Q: Repressor protein C2, a protein from Gammaproteobacteria, poses a mixed chemical problem. Aromatic and aliphatic side chains on its strands want apolar partners and shielding from water, while the loops around them carry acids, bases and amides that want charge or hydrogen bonds. A binder has to satisfy both at once. The binder here is a nanobody, and both chains are numbered sequentially.
Target sequence: MFSEVDKWVDTSLKVGDNSFALEVKGDSMTNPNGLPTIPEGATVIVDPDAEPRHGKIVIARLDGTNEATVKKLVIDGPQKFLVPLNPRYPNIPINGNCLIIGVVKGVQYEL
Starting nanobody sequence: DVQLQASGGGSVQAGGSLRLSCVASQNIKDFYLVGWYRQVPGSQRERVALIFLGIIDYAGSVEGRFTISRDNAKNSIYLQMNNLKPEDSAVYYCRAKDEGSYWGQGTQVTVSS

In silico complex, binder last:
Amino acid sequence: MFSEVDKWVDTSLKVGDNSFALEVKGDSMTNPNGLPTIPEGATVIVDPDAEPRHGKIVIARLDGTNEATVKKLVIDGPQKFLVPLNPRYPNIPINGNCLIIGVVKGVQYEL
Amino acid sequence: DVQLQASGGGSVQAGGSLRLSCVASQNIKDFYLVGWYRQVPGSQRERVALIFLGIIDYAGSVEGRFTISRDNAKNSIYLQMNNLKPEDSAVYYCRAKDEGSYWGQGTQVTVSS
Repeated sequence: MFSEVDKWVDTSLKVGDNSFALEVKGDSMTNPNGLPTIPEGATVIVDPDAEPRHGKIVIARLDGTNEATVKKLVIDGPQKFLVPLNPRYPNIPINGNCLIIGVVKGVQYEL
Repeated sequence: DVQLQASGGGSVQAGGSLRLSCVASQNIKDFYLVGWYRQVPGSQRERVALIFLGIIDYAGSVEGRFTISRDNAKNSIYLQMNNLKPEDSAVYYCRAKDEGSYWGQGTQVTVSS
């Protein structure tokens, strides 16, 4: 069951009017080196209309499937990568193998 | 170029039901986001119900009363609206998104007390 984040979330967090919540599976965004970190079970607030830019956390759809991944977008000149925050996982070059479908604007995790 | 045709709006008394339909000119399974939004004059268009990569999301104000569904064979997206309230009155727009974002022309829903 997915939880929906209300618009009242912390005033420092700007959430688009039509953003929605998804739950993270897996630990590829668990950052042992600090922030940002997105542990398994965390809720991400996704804006499907925000422009993806270098350094943003994005949702990418893989190879025409209904499967998606949460990664950091890294743009280095003509090269683009989906970079996990967990260094145990490999970077994924973007070369027509995925479509960026949303930008993560916030993360929540209940203890 | 994708065309979406929304229908099923109308006038109903509070507590009533309506079912909205949206027919796409292309296969709806190709879109990673399909859903319904609504707009009251003078306000921004707001999310009502989405199917995002097979995951269904509802706005809190409609959860438990509205049900989104899709029929890939008919290229159609539906919104079953039960226990309607005057606050649900709006123009309802269907949406489909891949690399582009496409909107239907809207269908008016009016709920009277």

A: All structures and binding effects discussed here are computed predictions, not measurements. In the starting model, the nanobody's L50, F52, L53 and I55, all in CDR2, cover target residues such as F20, L22 and I101. Its R95, in CDR3, forms a salt bridge with target D49, and its framework residues R45 and R47 reach target N18.

Q: The first mutant is G54T/I55V, both in CDR2. Is predicted binding to the target preserved, improved or reduced?

A: Improved, by prediction, so this mutant becomes the current lead. G54 has no steady target contact, whereas T54 packs against target N66. V55 keeps the contact with target L22 that I55 makes. The added side chain at 54 may help, but the whole pose also shifts, and the two mutations are not separated.

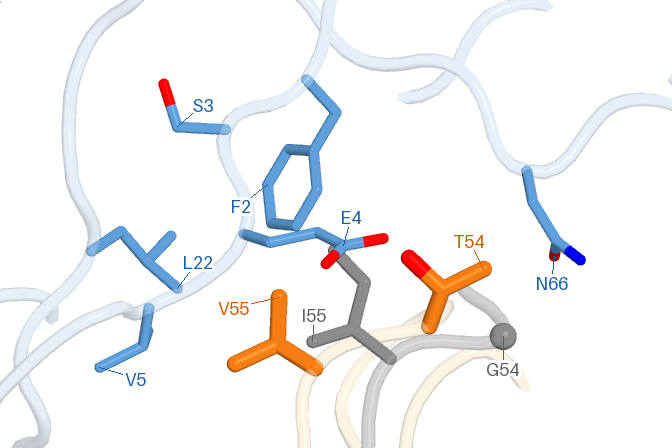
Close-up of G54T and I55V, with the old side chains in gray, the new ones in orange and target residues, including L22 and N66, in blue. Only one of the repeated predictions is pictured each time, with dashes for its possible hydrogen bonds; the text counts only contacts that most of the models share.

Q: On that lead, how does F52W/V55M, again in CDR2, change predicted binding?

A: It erodes it severely, in the model's view, and the current lead stays. There, F52 packs against target F20, L22, I59 and I101, and V55 against L22. With W52 and M55 the model no longer settles on a dependable placement, so no new contacts can be read. Both replacements are larger, and the apolar pocket may lack room for them, though which one does the harm is unknown.

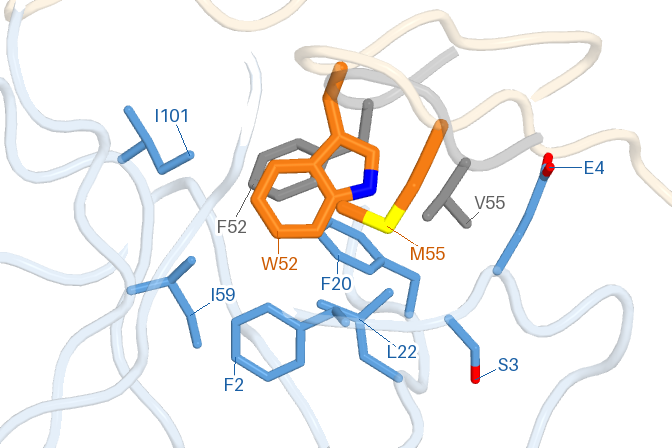
Close-up of F52W and V55M, with target residues F20, L22, I59 and I101 among those drawn.

Q: The next mutant is D30N/D57I/E99Y, with one mutation in each CDR. Can it be regarded as beneficial for engaging the target?

A: Yes, it is predicted to be beneficial, and it becomes the current lead. D30 only grazes target R61, while N30 makes a hydrogen bond to R61 through its own backbone. I57 packs against target W8 and F20, as D57 does, and Y99 against target L99, as E99 does. The partners at 57 and 99 are apolar, so replacing acids there plausibly suits them better, but the three effects are not separated.

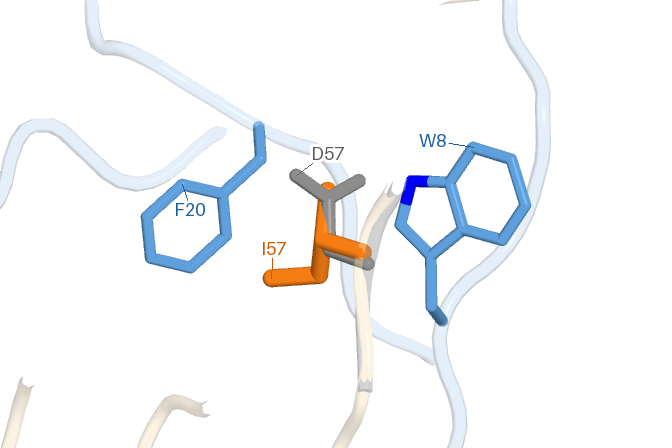
Close-up of D57I, with target residues W8 and F20.

Q: Is L33V/T54P/Y99F, spread across the three CDRs, a favourable change for binding?

A: Unfavourable, and strongly so by prediction; the current lead is kept. In it, L33 packs against target P48, T54 against N66 and Y99 against L99. The mutant has no trustworthy pose, so the fate of those contacts is unknown. Proline restricts the backbone and could disturb the CDR2 loop, but V33 and F99 change at the same time and the blame cannot be assigned.

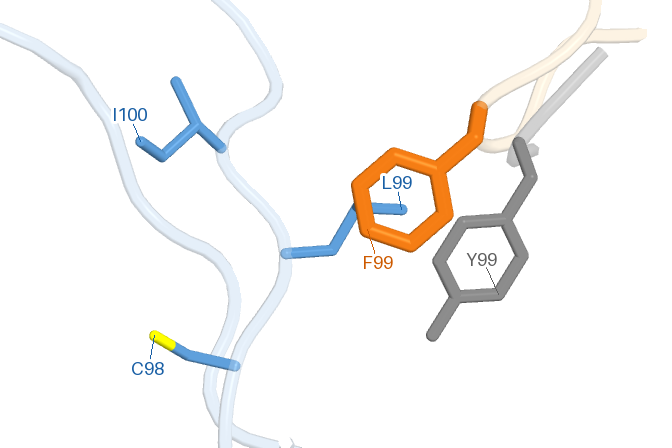
Close-up of Y99F, laid onto the earlier design's pose, with target residues C98, L99 and I100.

Q: Judge the L53P mutant, a single mutation in CDR2: does predicted binding drop?

A: Yes, it drops sharply in the prediction, and the current lead stands. L53 packs against target R61, N66 and I101, a mixed patch where a flexible apolar side chain can serve. P53 leaves the complex without a reliable predicted arrangement. Proline's rigidity is a likely reason, and here no second mutation shares the blame.

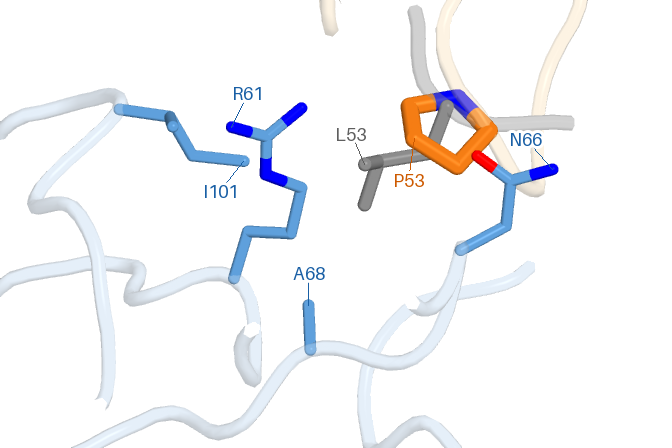
Close-up of L53P, laid onto the earlier design's pose, with target residues R61, N66, A68 and I101.

Q: L33A/V55I trims a CDR1 side chain and enlarges one in CDR2. Is predicted binding preserved, improved or reduced?

A: Reduced, by a large predicted margin, so the current lead is unchanged. L33 packs against target P48, and V55 now reaches D6, K7 and W8 as well as L22. Neither contact can be followed into the mutant, whose placement is uncertain. A33 offers less apolar surface, which may matter. Isoleucine is also the starting residue at 55, so it is not ruled out in every background, but this pair does not show which mutation hurts.

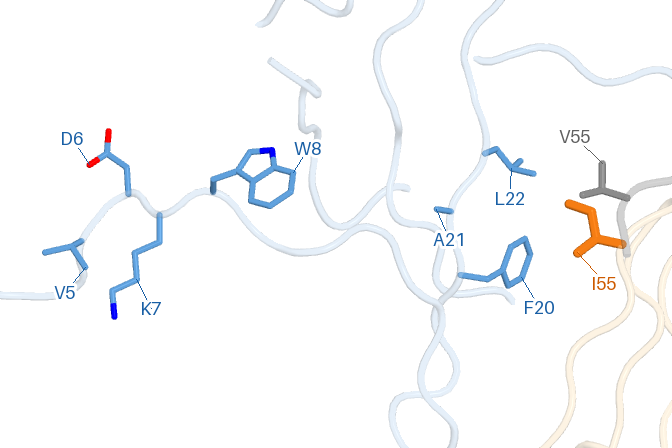
Close-up of V55I, with target residues D6, K7, W8 and L22 among those drawn.

Q: How does L53D, alone in CDR2, change predicted binding?

A: It erodes it heavily, according to the model, and the current lead remains. L53 packs against target R61, N66 and I101. An acid might be expected to pair with R61, yet the model finds no convincing pose for D53. The cost of placing a charge beside apolar I101 is a plausible reason.

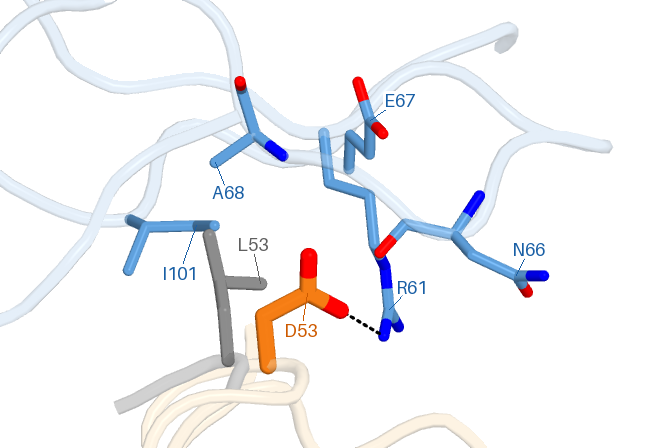
Close-up of L53D, with target residues R61, N66, E67, A68 and I101.

Q: Can L33W/I57Y/Y99I, which alters all three CDRs, be regarded as beneficial?

A: No, it is predicted to be strongly detrimental, and the current lead holds. That lead has L33 on target P48, I57 on W8 and F20, and Y99 on L99. All three replacements are still largely apolar, yet the predicted complex loses its definition. Changed size and shape may be the problem, but nothing here isolates one position.

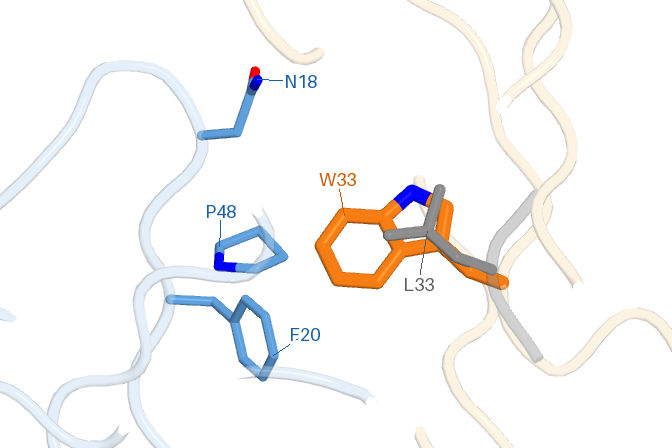
Close-up of L33W, with target residues N18, F20 and P48.

Q: Is I57N, a single CDR2 mutation, favourable for binding?

A: Unfavourable: predicted binding is plainly worse, though not to the extent of a collapse, and the current lead is retained. I57 packs against target W8 and F20, while N57 keeps F20 and loses W8. A polar amide is probably a poorer partner than isoleucine for these two aromatic residues. As a single mutation, this shows that I57 itself contributes to the predicted interface.

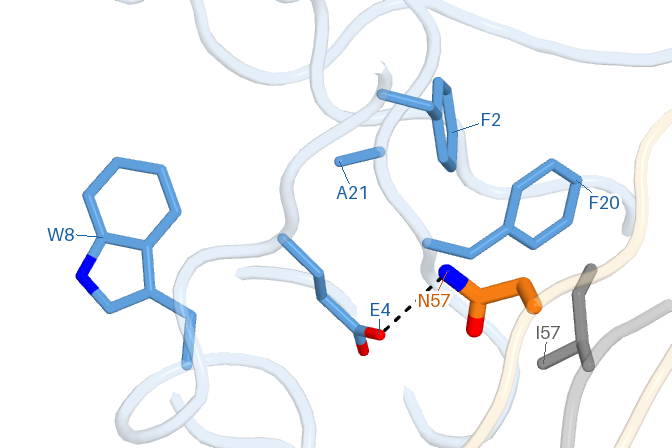
Close-up of I57N, with target residues W8 and F20 among those drawn.

Q: Judge the K29E mutant, which reverses a charge in CDR1: does predicted binding drop?

A: No, it climbs in the prediction, and K29E joins the current lead. Neither K29 nor E29 has a steady target contact, so position 29 does not explain the gain directly. Elsewhere, R45 now makes a backbone hydrogen bond to target N18, and R47 packs against N18 and F20. How the charge reversal would bring that about is unclear.

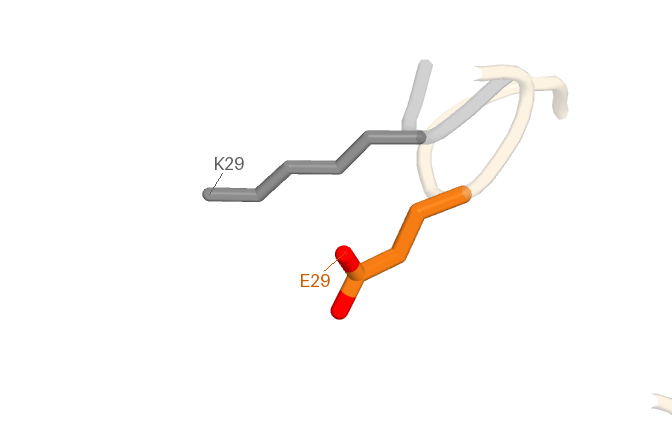
Close-up of K29E, where no target residue is close enough to be drawn.

Q: On the new lead, L33K/Y58N makes CDR1 basic and CDR2 more polar. Is predicted binding preserved, improved or reduced?

A: Reduced, and by a wide predicted margin; the current lead carries on. L33 packs against target P48, whereas Y58 makes only marginal contact with W8. The mutant's position on the target cannot be predicted with confidence. A charged lysine is a poor match for an apolar proline, which may be the larger fault because Y58 contributes so little, but the pair leaves that unproven.

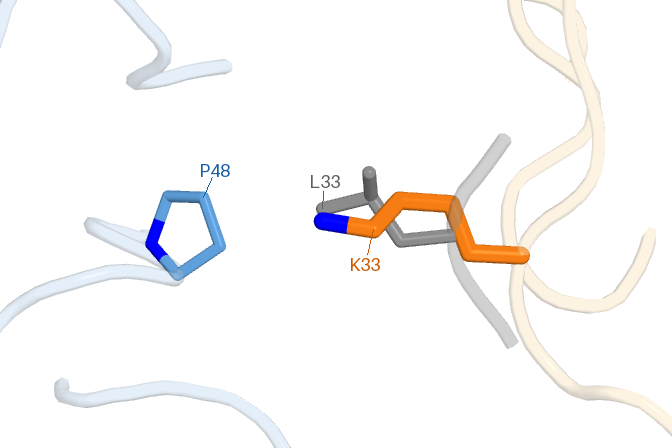
Close-up of L33K, with target residue P48.

Q: How does F52I/D98W/Y99M, one CDR2 mutation and two in CDR3, change predicted binding?

A: It erodes it drastically in the prediction, leaving the current lead in place. F52 packs against target F20, L22 and I101, D98 forms a salt bridge with R61, and Y99 packs against L99. No stable picture of the mutant emerges. W98 cannot supply the negative charge that pairs with R61, and I52 lacks an aromatic ring, so either could contribute.

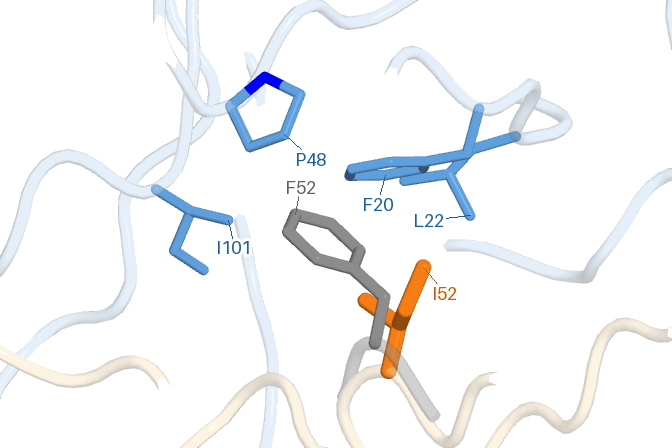
Close-up of F52I, with target residues F20, L22, P48 and I101.

Q: Can Y32Q/Y99D, in CDR1 and CDR3, be regarded as beneficial?

A: No, it is predicted to be highly detrimental, and the current lead is not replaced. Y32 packs against target R61, L99 and I101, but Q32 reaches only I101. Y99 packs against L99, which D99 merely brushes. K97 also loses its salt bridge with target D49 and its hydrogen bond to the backbone of P48. Two polar side chains replacing aromatic ones beside L99 plausibly weaken the apolar contact, with their shares unknown.

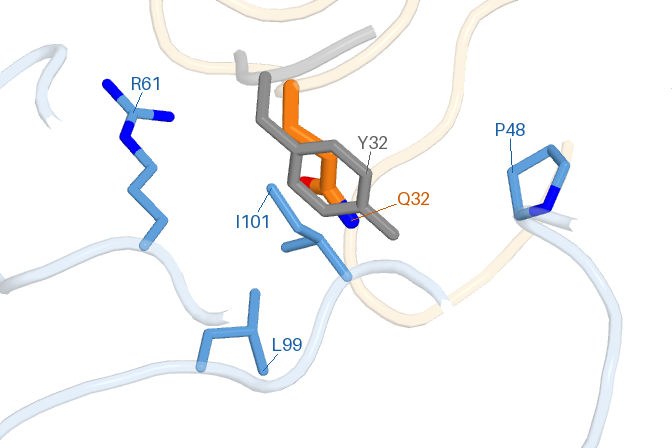
Close-up of Y32Q, with target residues P48, R61, L99 and I101.

Q: Is Y32G/L53I, in CDR1 and CDR2, a favourable change?

A: Neutral, neither favourable nor harmful by prediction, so the current lead is kept. G32 has only faint contact with target R61, L99 and I101. I53 stays on R61 and I101, exchanging N66 for A68. The salt bridges from K97 to D49 and from D98 to R61 disappear, while E29 and F31 gain backbone hydrogen bonds to R61. These gains may offset the losses.

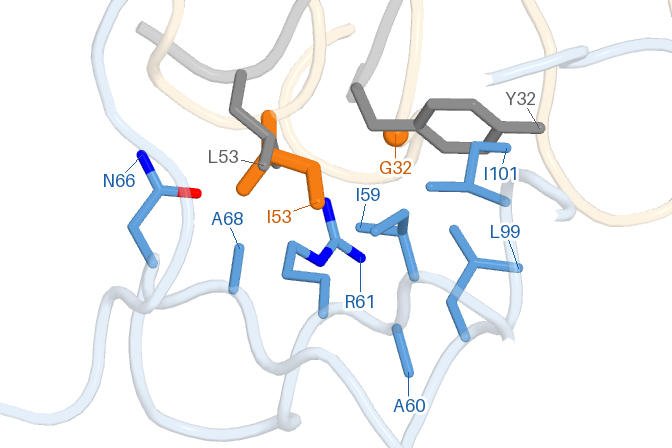
Close-up of Y32G and L53I, with target residues R61, N66, A68, L99 and I101 among those drawn.

Q: Judge F52V/Y58L/D98V, two CDR2 mutations and one in CDR3: does predicted binding drop?

A: Yes, it drops steeply in the model, and the current lead survives. F52 packs against target F20, L22 and I101, D98 pairs with R61, and Y58 hardly meets W8. The mutant yields no dependable pose. V52 is smaller than phenylalanine and V98 has no charge, so lost apolar cover and a lost salt bridge are both possible causes.

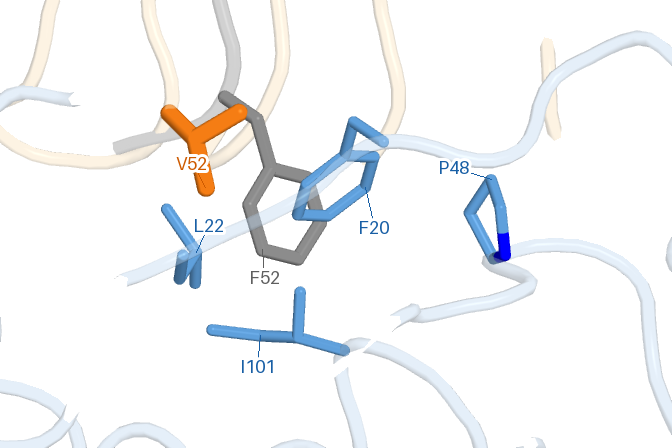
Close-up of F52V, with target residues F20, L22, P48 and I101.

Q: With R95H, a single CDR3 mutation, is predicted binding preserved, improved or reduced?

A: Reduced, very substantially by prediction, and the current lead stays. R95 forms a salt bridge with target D49, while H95 has no steady target contact. L33 also loses P48, and R47 exchanges F20 for W8. Histidine is often uncharged near neutral pH, so a weaker attraction to D49 is a reasonable partial explanation.

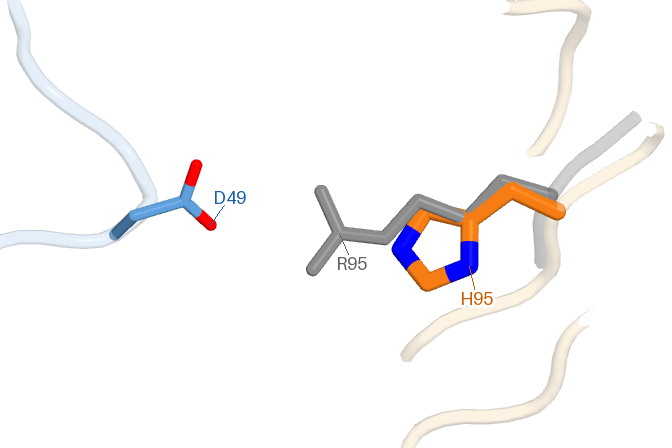
Close-up of R95H, with target residue D49.

Q: R95K keeps the positive charge at that position. How does it change predicted binding?

A: It erodes it badly, again by prediction, and the current lead is unchanged. K95 still forms the salt bridge with target D49, so the listed contacts do not explain the loss. Positive charge alone is evidently not enough here; the model favors arginine itself.

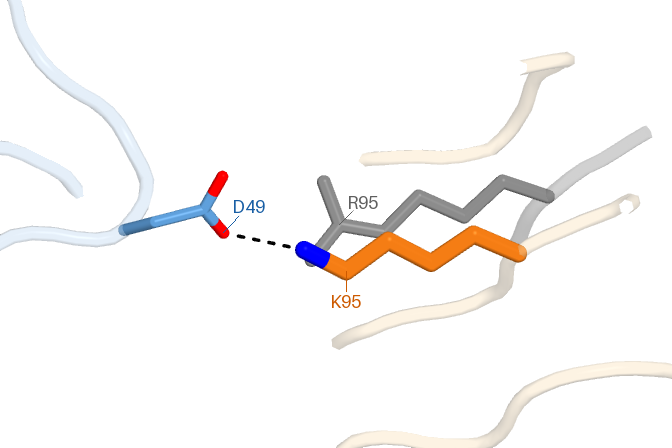
Close-up of R95K, with target residue D49.

Q: Which design stands at the end?

A: The lead carrying K29E, D30N, G54T, I55V, D57I and E99Y is the overall best. It is predicted to be far better than the start, with moderate confidence in its interface; whether it really binds is unknown.
Final nanobody sequence: DVQLQASGGGSVQAGGSLRLSCVASQNIENFYLVGWYRQVPGSQRERVALIFLTVIIYAGSVEGRFTISRDNAKNSIYLQMNNLKPEDSAVYYCRAKDYGSYWGQGTQVTVSS

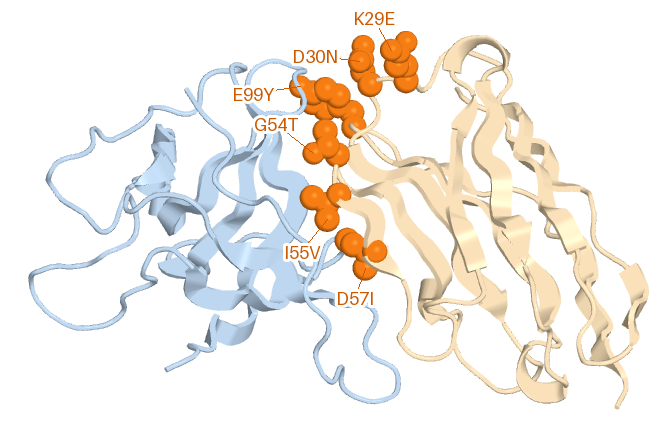
The whole final complex, with the target in pale blue, the nanobody in pale orange and the side chains that differ from the start as orange spheres.

Q: What does this target want from a binder?

A: The predictions favor an apolar CDR2 core. Phenylalanine at 52 covers target F20, L22 and I101; every mutant that replaces it fails, though always alongside other mutations. Position 53 wants an aliphatic side chain: proline and aspartate each fail alone, while isoleucine is tolerated together with Y32G. Isoleucine at 57 suits W8 and F20 better than asparagine does. Threonine at 54 and valine at 55 belong to the best design, but their separate worth is unproven.

In CDR1, leucine at 33 is the safest choice against P48, since every mutant that changes it does badly, always in company. Y32 packs well but is not clearly essential, given the neutral Y32G/L53I result. In CDR3, arginine at 95 is the clearest demand: neither histidine nor lysine replaces it. An acid at 98 can pair with R61, and tyrosine at 99 suits L99, though neither is tested alone. The advice is to avoid proline or charge at 53, polar side chains facing W8 and F20, and any substitute for R95.